Researcher: The target is the bacterial DUF6922 domain-containing protein: MPEKMYALFWEYDPQTLSLDRDRDLIIGRVLSAAGWDGVRWLLSEFGESALTEWILRSRGKNLSPPRLRFWELVLSLPRSRVDEWLSEPGRKIWEERTAS
The baseline is an antibody Fv, VH then VL: VH: EVQLVESGGGLVQPGGSLRLSCAASGFDLDFYFLHWVRQAPGKGLEWVASIWSLGDETSYADSVKGRFTISADTSKNTAYLQMNSLRAEDTAVYYCARDIFLKGDIYLHVFFDYWGQGTLVTVSS VL: DIQMTQSPSSLSASVGDRVTITCRASQSISSGSLAWYQQKPGKAPKLLIYSTSNLASGVPSRFSGSRSGTDFTLTISSLQPEDFATYYCQQDSGSFTYTFGQGTKVELK

Folding the sequences together gives this model.
């Protein structure tokens, strides 16, 4: 994992994170919070197909509405699926976590 | 239809301040880069500043660091360039431009495909 | 910090001429990072070529781009009256910074 990503993992020692063991944590955090370097790294490291499968499996739960629309564009996610996920009542919990 | 409309240019004295606006329509500023590029009279293009609101990222050319601030109000779909401590060499037409070329190698590099018409800033005593 | 140096700074040519403009990077860059723009007086620039050699939408096939090492080349195979303009290369550093070459003005001879 590039040193540029270490700030996203402030509650860990980033040097102890493994792309194999901590894959879901790393992908989820970088998708939801990374700057441009992180977006480019994620696409280069995992590819569009793996990231698409990851977001479909998670239903975009950890992503803010703008982040989810961004990845819909980048990964060509089904618009109707993203619309469904964004309209779910449970997303208020996610929004409160990211607002503070 | 993607459109970018700059405003706020004018005549200002050296040491003064000016705020430029770039009103975007046809796309959401939330997840595109927005750039300011300037061109002094009779001179070439110079990149000035960029913002990516989604990633909370800004970047500045060395010539303007500490004097200019780029920002965006995504609820108004508008970007801004606050220019302080203006100098004669800041005299230019200021363009705003959208990035992201969605065909081919679209997510790895940034190119300026949509441009506004520009707004003139003149810094003169 | 990557500098882009264009040559020539200006040239004169006739309709039908083959025109070649070079942009040199101060260090190795990827082909994906370089674009060419056309600008006519009083107008905003227009994207012409991206990623070294790909034509932007609506750009005539007489325009082409190539590279050799750190030298990137824009070629107009048969200059047309509407091609008299100033041309700029642009590099995306990958570090969220961007650099233009100083421009090449193509004038009617």
């Amino acid at each position: 994992m590039p040193e540029k990503m270490y700030a996203l993992f402030w509650e860990y020692d980033p040097q102890t994170l493994s792309l194999d063991r901590d894959r879901d944590l790393i992908i989820g955090r970088v998708l939801s919070a990374a700057g441009w370097d992180g977006v480019r790294w994620l696409l280069s490291e995992f590819g569009e197909s793996a990231l698409t499968e990851w977001i479909l499996r998670s239903r975009g739960k950890n992503l803010s509405p703008p982040r989810l629309r961004f990845w819909e564009l980048v990964l060509s996610l089904p618009r109707s699926r993203v619309d469904e996920w964004l309209s779910e009542p449970g997303r208020k919990i996610w929004e409160e976590r990211t607002a503070s | 239809e993607v459109q970018l409309v700059e405003s706020g240019g004018g005549l200002v004295q050296p040491g003064g301040s000016l705020r430029l606006s770039c009103a975007a329509s046809g796309f959401d500023l939330d997840f595109y880069f927005l750039h300011w590029v300037r061109q002094a009279p009779g001179k070439g293009l110079e990149w000035v500043a960029s913002i990516w609101s989604l990633g909370d990222e800004t970047s500045y050319a060395d010539s303007v660091k500490g004097r200019f601030t780029i920002s965006a109000d995504t609820s108004k779909n508008t970007a801004y360039l606050q220019m302080n401590s203006l100098r004669a060499e800041d005299t230019a037409v200021y363009y705003c431009a959208r990035d992201i070329f969605l065909k081919g190698d679209i997510y790895l590099h940034v190119f300026f495909d949509y441009w506004g018409q520009g707004t003139l800033v003149t810094v003169s005593s | 910090d990557i500098q882009m140096t264009q040559s020539p700074s200006s040239l004169s040519a006739s309709v039908g001429d083959r025109v070649t403009i070079t942009c040199r990077a101060s260090q190795s860059i990827s082909s994906g990072s370089l674009a060419w723009y056309q600008q006519k007086p009083g107008k905003a620039p227009k994207l012409l070529i991206y990623s070294t050699s790909n034509l932007a939408s609506g750009v005539p096939s007489r325009f082409s781009g190539s590279r050799s090492g750190t030298d990137f080349t824009l070629t107009i195979s048969s200059l047309q009256p509407e091609d008299f303009a100033t041309y700029y290369c642009q590099q995306d550093s990958g570090s969220f910074t961007y650099t233009f070459g100083q421009g090449t003005k193509v004038e009617l001879k």
Which part of the target does it cover?

Modeller: A mostly helical patch. Target W36, V39, L43, F70, L73 and V74 give it a greasy character, with G35 in a loop beside them. Charge comes from K4, R40, R67 and R69 on one side of the ledger and D37 and E48 on the other. Numbering runs sequentially along each chain. The structures and binding effects we discuss are all a prediction model's reasonable guesses; nothing here has been measured.

Researcher: Start with VH W52M/L102Y, in CDR-H2 and CDR-H3. Would the complex be more or less stable?

Modeller: Much less stable, by prediction, so the baseline stays. VH W52 packs on target G35, W36, V39 and F70, while VH L102 has no steady contact. The mutant gives no reliable pose, so its new contacts can't be read. Methionine probably can't replace tryptophan's broad aromatic surface, though the two mutations weren't separated.

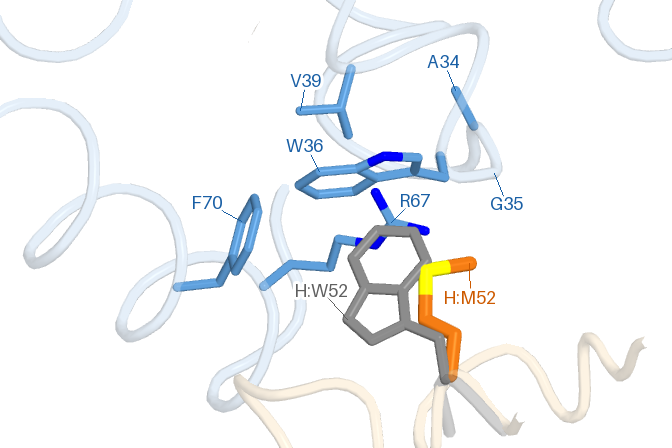
VH W52M, new side chain orange and old one gray, laid onto the earlier design's pose, with target residues including G35, W36, V39 and F70 in blue. In every panel, a dashed line is a polar contact in that particular model; the discussion ignores those that don't recur across predictions.

Researcher: Next, VH Y32F/L54R/G55H/L108V, spread over all three heavy-chain CDRs. Does it cost us anything in binding?

Modeller: Yes, a large predicted loss, and the baseline is kept. In it, VH Y32 packs on target L73, and VH L54 packs on P66, R67 and F70. The backbones of L54 and L108 hydrogen-bond to R67 and R40, and G55 just grazes R67. The mutant has no dependable pose. L54R puts a positive charge near target R67, a likely problem, but four mutations share the blame.

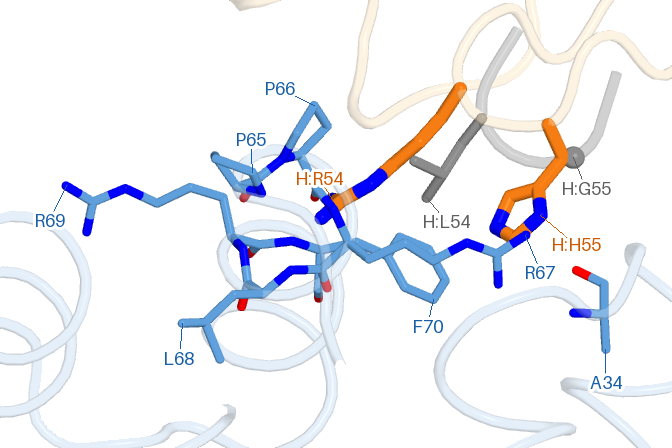
VH L54R and G55H laid onto the earlier design's pose, with target residues including P66, R67 and F70.

Researcher: Now the light chain: VL G94V, in CDR-L3. What is the net effect on binding?

Modeller: A net loss is predicted, so G94 stays. Its backbone hydrogen-bonds to target R40. V94 loses that bond and only skims D37, while VH F101 newly packs on V74 without making up the difference. Valine's extra bulk may be what disturbs the close approach.

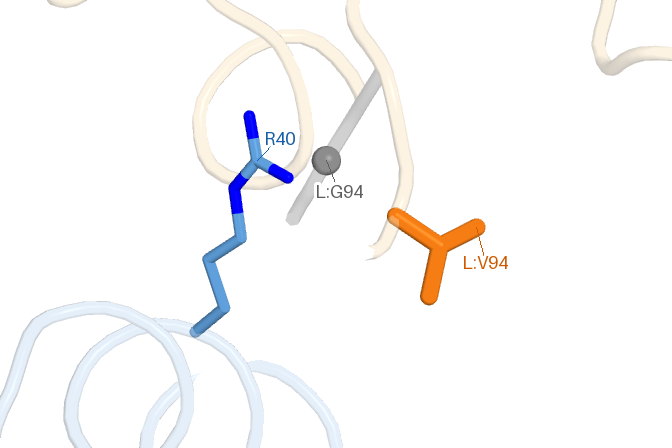
VL G94V with target R40.

Researcher: VH Y107L, in CDR-H3. Is that mutant a stronger binder?

Modeller: No, it's predicted to bind about as well, and the baseline doesn't change. VH Y107 packs on target L43 and V74, and its side chain hydrogen-bonds to V74's backbone. L107 keeps no steady contact, but VH K103 now packs on E48. That new contact may offset the loss.

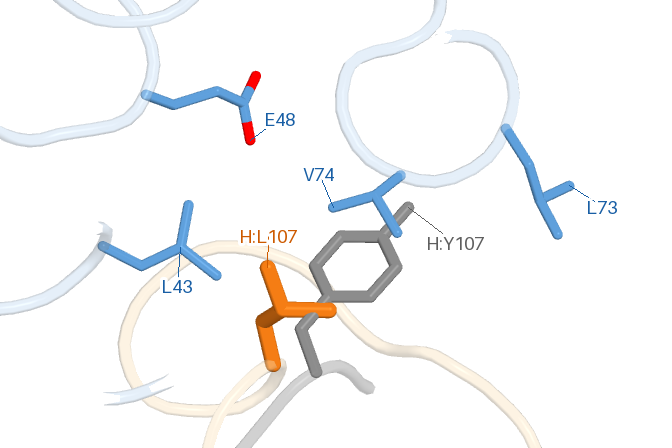
VH Y107L with target L43, E48, L73 and V74.

Researcher: VH F31D/E57L/L102M/V110I touches every heavy-chain CDR. Does it strengthen or weaken the complex?

Modeller: The model expects it to weaken the complex, so none of the four is kept. VH F31 packs on target R69, F70 and L73; D31 trades that for a salt bridge with R79. VH E57 packs on G35 and its side chain hydrogen-bonds to W36's backbone. L57 packs on G35, W36, R67 and F70, but as a nonpolar side chain it can't make that bond. L102 and M102 lack steady contacts, and position 110 packs on W36 either way. The whole pose also shifts, with VH W52 leaving G35 and W36, so no single mutation can be blamed.

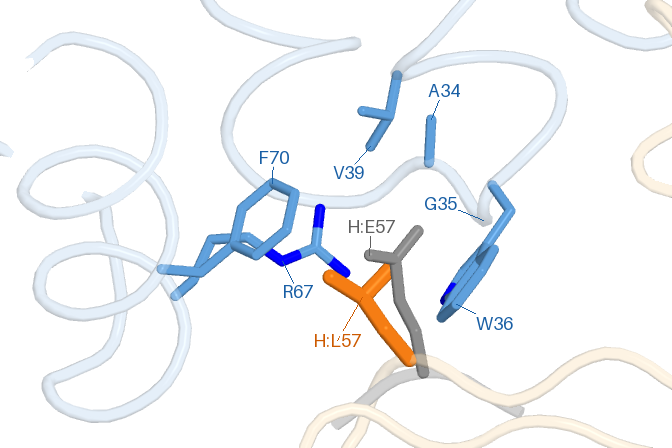
VH E57L, with the old binder laid onto the new pose, and target residues including G35, W36, R67 and F70.

Researcher: Take position 57 alone, then: VH E57R. Is the complex more or less stable?

Modeller: Far less stable, according to the prediction, and E57 remains. Its contacts are the packing on target G35 and the side-chain hydrogen bond to the backbone of W36. With R57 the model finds no trustworthy pose. The reversal of charge is the likely culprit, since this is the only mutation.

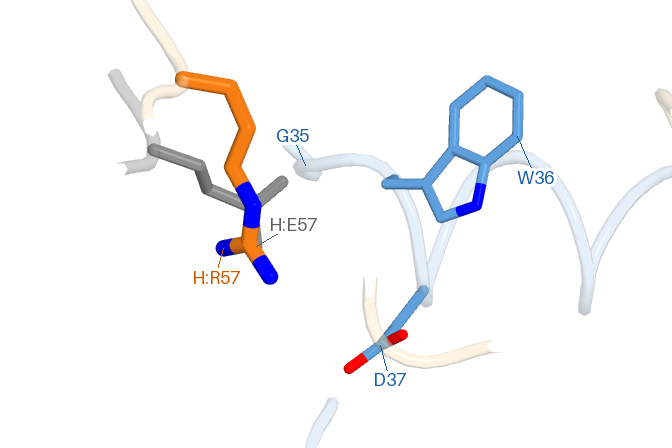
VH E57R with target G35, W36 and D37.

Researcher: What about the shorter acid, in VH E57D/D113Y? Position 113 is in CDR-H3. Any cost in binding?

Modeller: No cost; binding is predicted to improve, and both mutations go into the baseline. D57 keeps the packing on target G35 and the side-chain hydrogen bond to W36's backbone. Position 113 has no steady contact before or after. The listed contacts therefore don't explain the gain, and it can't be assigned to either mutation.

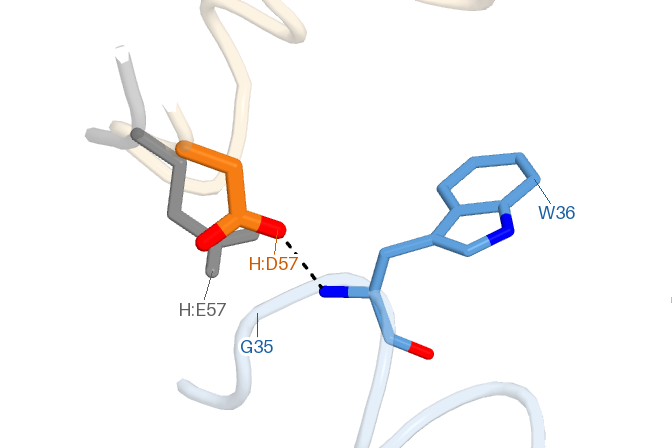
VH E57D with target G35 and W36.

Researcher: On that baseline, VH F33N/D57V/L102P/K103I. What is the net effect?

Modeller: A large net loss in predicted binding; the baseline stands. There, VH F33 packs on target W36, D57 holds G35 and the backbone of W36, and K103 hydrogen-bonds to S76. L102 has no steady contact. The mutant's pose is too uncertain to read. It swaps a greasy side chain for a polar one at 33 and removes charge at 57 and 103, any of which could hurt.

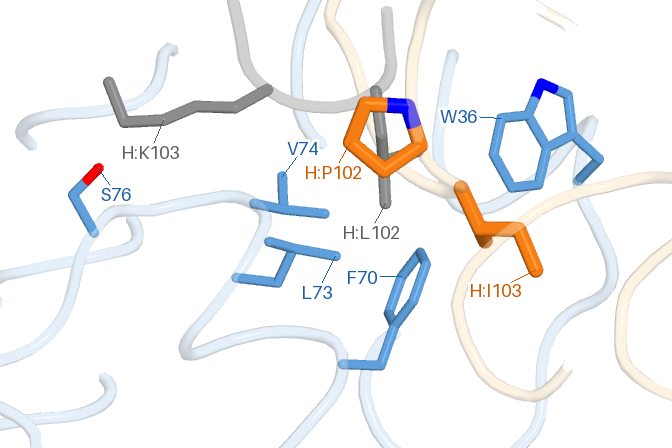
VH K103I and L102P laid onto the earlier design's pose, with target W36, F70, L73, V74 and S76.

Researcher: VH G104R with VL D92S, one in CDR-H3 and one in CDR-L3. A stronger binder?

Modeller: No, a weaker one by prediction, and neither mutation is kept. VH G104 lightly touches target E48, and R104 makes no steady contact despite its opposite charge. VL D92 forms a salt bridge with target R40; S92, being uncharged, can't. That lost charge pairing may matter, but the two changes came together.

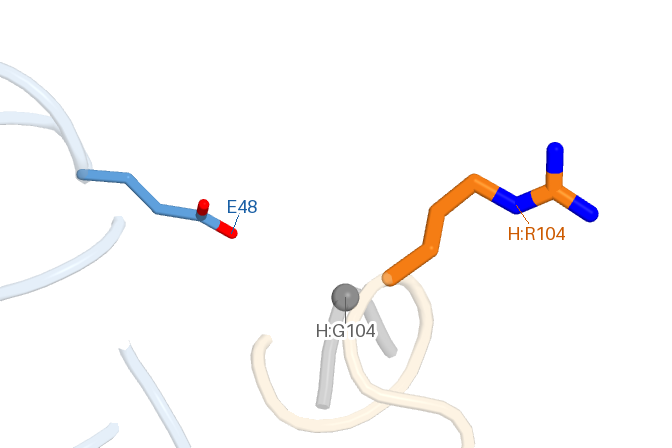
VH G104R with target E48.

Researcher: VH L54F/G104A, in CDR-H2 and CDR-H3. Does it strengthen or weaken the complex?

Modeller: It weakens it in the model, so L54 and G104 stay. F54 packs on the same target residues as L54: P66, R67 and F70. A104 loses the slight touch on E48. That is a thin explanation for the drop; perhaps the larger phenylalanine fits less well, but the contacts don't settle it.

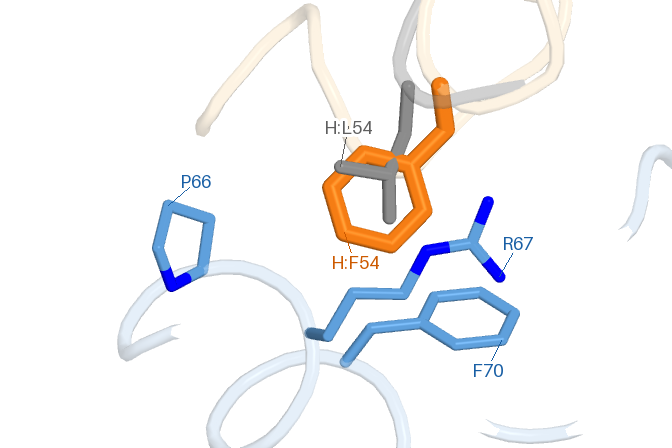
VH L54F with target P66, R67 and F70.

Researcher: Two CDR-H2 changes, VH W52L/D57E. More stable or less?

Modeller: Much less stable, as predicted, and the baseline holds. VH W52 covers target G35, W36, V39 and F70, while D57 packs on G35 and hydrogen-bonds to W36's backbone. The mutant yields no firm pose. Since E57 is the starting residue and worked there, the loss of tryptophan's aromatic bulk is the likelier cause, though this pair doesn't prove it.

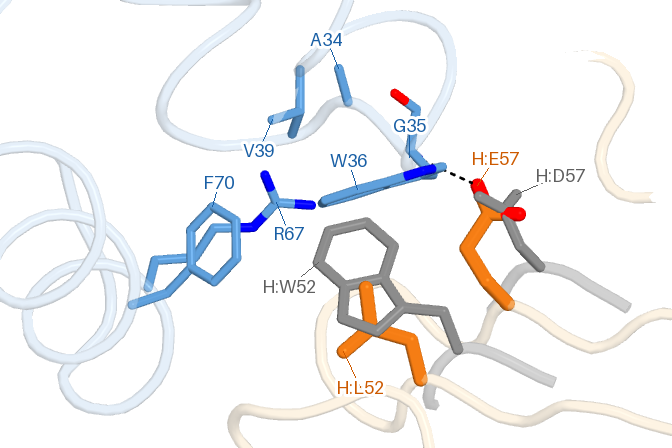
VH W52L and D57E with target residues including G35, W36, V39 and F70.

Researcher: VH I106G, in CDR-H3. Does it cost us binding?

Modeller: No cost is predicted; binding holds, and the baseline keeps I106. That isoleucine has no steady target contact to lose. G106 grazes target L43 and S44, while VH F101 newly packs on F70 and VH L108 on W36 and L43. Why those extra contacts bring no gain isn't clear.

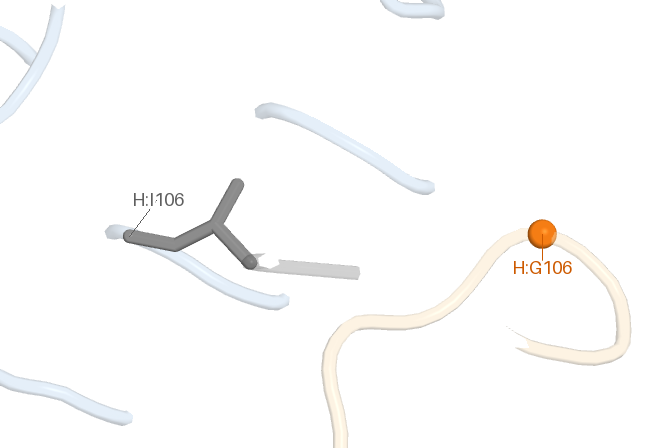
VH I106G, with the old binder laid onto the new pose; no target residue is close enough to be drawn.

Researcher: VH D57V on its own. What is the net effect?

Modeller: A large net loss in expected binding, so D57 stays. The aspartate packs on target G35 and its side chain bonds to W36's backbone. Valine can't form that hydrogen bond, which probably explains the failure to find a credible pose. Here no other mutation confuses the reading.

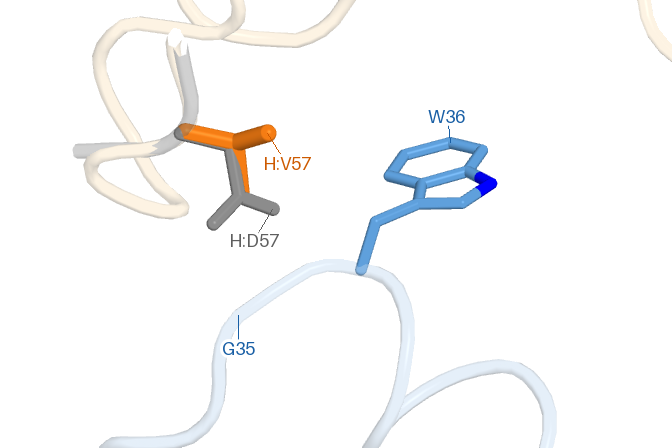
VH D57V laid onto the earlier design's pose, with target G35 and W36.

Researcher: VH D57K/G104S/Y107L with VL D92S. Is this mutant a stronger binder?

Modeller: No, it's predicted to be far weaker, and the baseline is unchanged. K57 packs on target W36 but loses G35 and the hydrogen bond to W36's backbone. S104 loses the faint touch on E48, L107 swaps packing on L43 for a brush with R40, and S92 loses the salt bridge with R40. VH W52 also leaves G35, although VH G55 gains a backbone hydrogen bond with W36. Reversing the charge at 57 is a strong suspect, not a proven one.

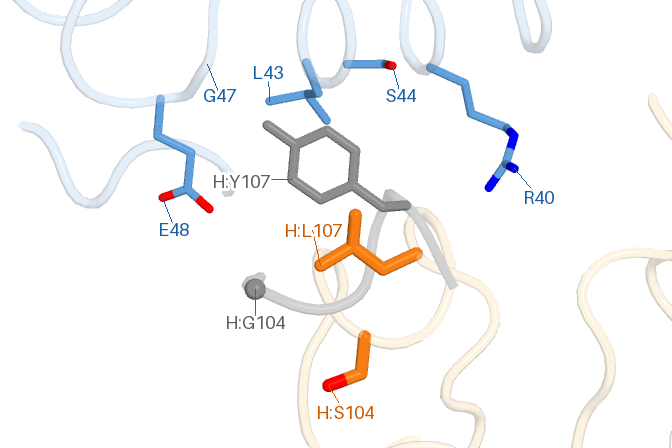
VH Y107L and G104S with target R40, L43, S44, G47 and E48.

Researcher: VH F33L, a single change in CDR-H1. Does it strengthen or weaken the complex?

Modeller: It strengthens it, the model predicts, and L33 joins the baseline. Both F33 and L33 pack on target W36, so the contact list shows no difference. Leucine stays greasy while being smaller, which may suit the space beside W36 better.

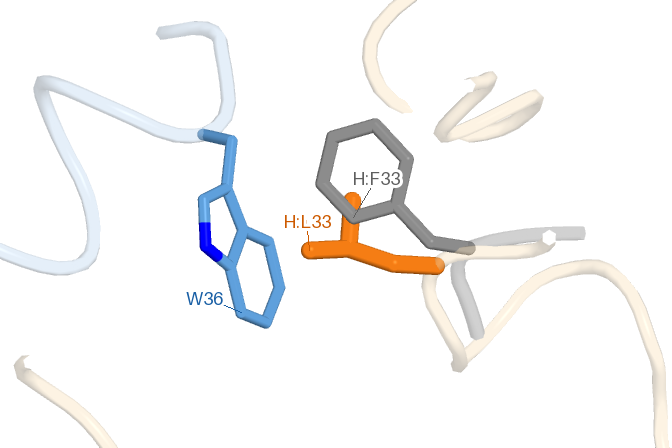
VH F33L with target W36.

Researcher: The same swap two positions earlier, VH F31L. More or less stable?

Modeller: About equally stable, by prediction, so the baseline keeps F31. That phenylalanine packs on target P66, R69 and F70; L31 keeps R69 and F70. VH F101 newly packs on W36, and VH Y107 packs on S44 and gains a backbone hydrogen bond to R40. Leucine apparently supplies enough greasy surface here.

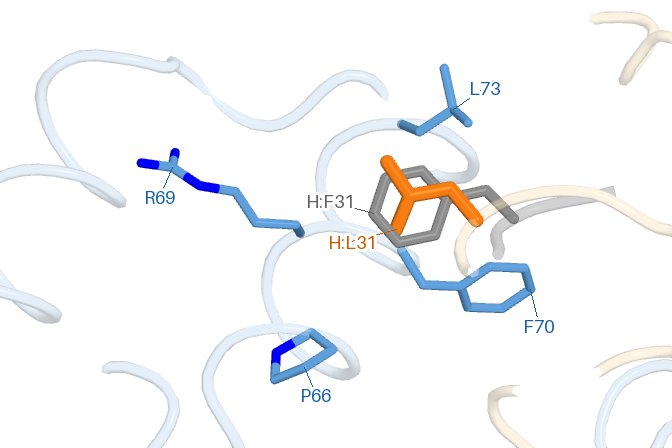
VH F31L with target P66, R69, F70 and L73.

Researcher: And VH F31L/F101L/Y107G with VL S93Y, adding CDR-H3 and CDR-L3 changes? Any cost in binding?

Modeller: No, a gain is predicted, and all four mutations enter the baseline. L31 again keeps target R69 and F70 but not P66. F101 packs on F70, L73 and V74; L101 packs on W36 and L73. Y107 has no steady contact, while G107 grazes R40, L43 and S44, and VL Y93 lightly meets R40. Elsewhere, VH I106 packs on R40 and V110 on W36, and K103 trades its bond to S76 for one to V74's backbone. The VL D92 salt bridge with R40 disappears. F31L alone was neutral, so the gain needs something more, but nothing isolates which part.

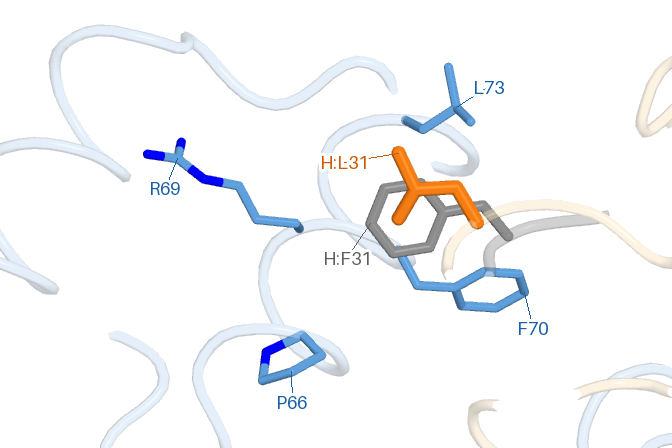
VH F31L with target P66, R69, F70 and L73.

Researcher: Which design is best overall, and how does it compare with the start?

Modeller: This latest baseline, with a large predicted improvement over the start. It carries VH F31L/F33L/E57D/F101L/Y107G/D113Y and VL S93Y: VH: EVQLVESGGGLVQPGGSLRLSCAASGFDLDLYLLHWVRQAPGKGLEWVASIWSLGDDTSYADSVKGRFTISADTSKNTAYLQMNSLRAEDTAVYYCARDILLKGDIGLHVFFYYWGQGTLVTVSS VL: DIQMTQSPSSLSASVGDRVTITCRASQSISSGSLAWYQQKPGKAPKLLIYSTSNLASGVPSRFSGSRSGTDFTLTISSLQPEDFATYYCQQDYGSFTYTFGQGTKVELK

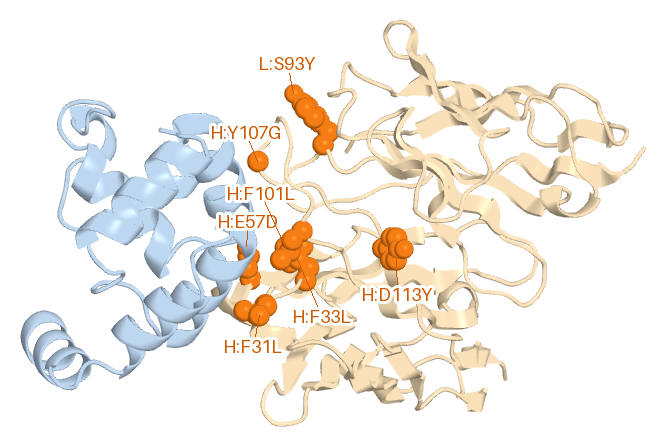
The whole final complex, target pale blue and binder pale orange, with side chains that differ from the start as orange spheres.

Researcher: So what does this target want from a binder?

Modeller: The predictions favor a greasy, well-fitted surface around target W36 and F70, pinned by a few polar contacts. VH 52 carries much of it and seems to need tryptophan; both mutants with a smaller, nonaromatic residue there fail badly, though each had a partner mutation. VH 54 favors leucine against P66, R67 and F70, again judged only from combined changes.

VH 57 gives the clearest lesson: keep a short acidic side chain that can bond to W36's backbone. Arginine and valine each fail alone, and leucine and lysine appear only in losing combinations. Aspartate came in with a gain, but alongside D113Y.

In CDR-H1, leucine at VH 33 is favored against W36, and leucine at 31 is at least tolerated against R69 and F70. Polar or charged replacements there appear only in losing mutants. VH K103 is worth keeping: in the final model it pairs with E48 and bonds to V74's backbone, though its one replacement was never tested alone.

On the light chain, keep VL G94, whose backbone reaches R40. D92 is best left alone too, with less certainty: both mutants that replace it lose, yet the final design gains without its salt bridge. Every replacement of VH G104 also sits in a losing combination. VH 107 is more forgiving, since tyrosine isn't required. Above all, avoid losing the acid at 57 or shrinking the tryptophan at 52.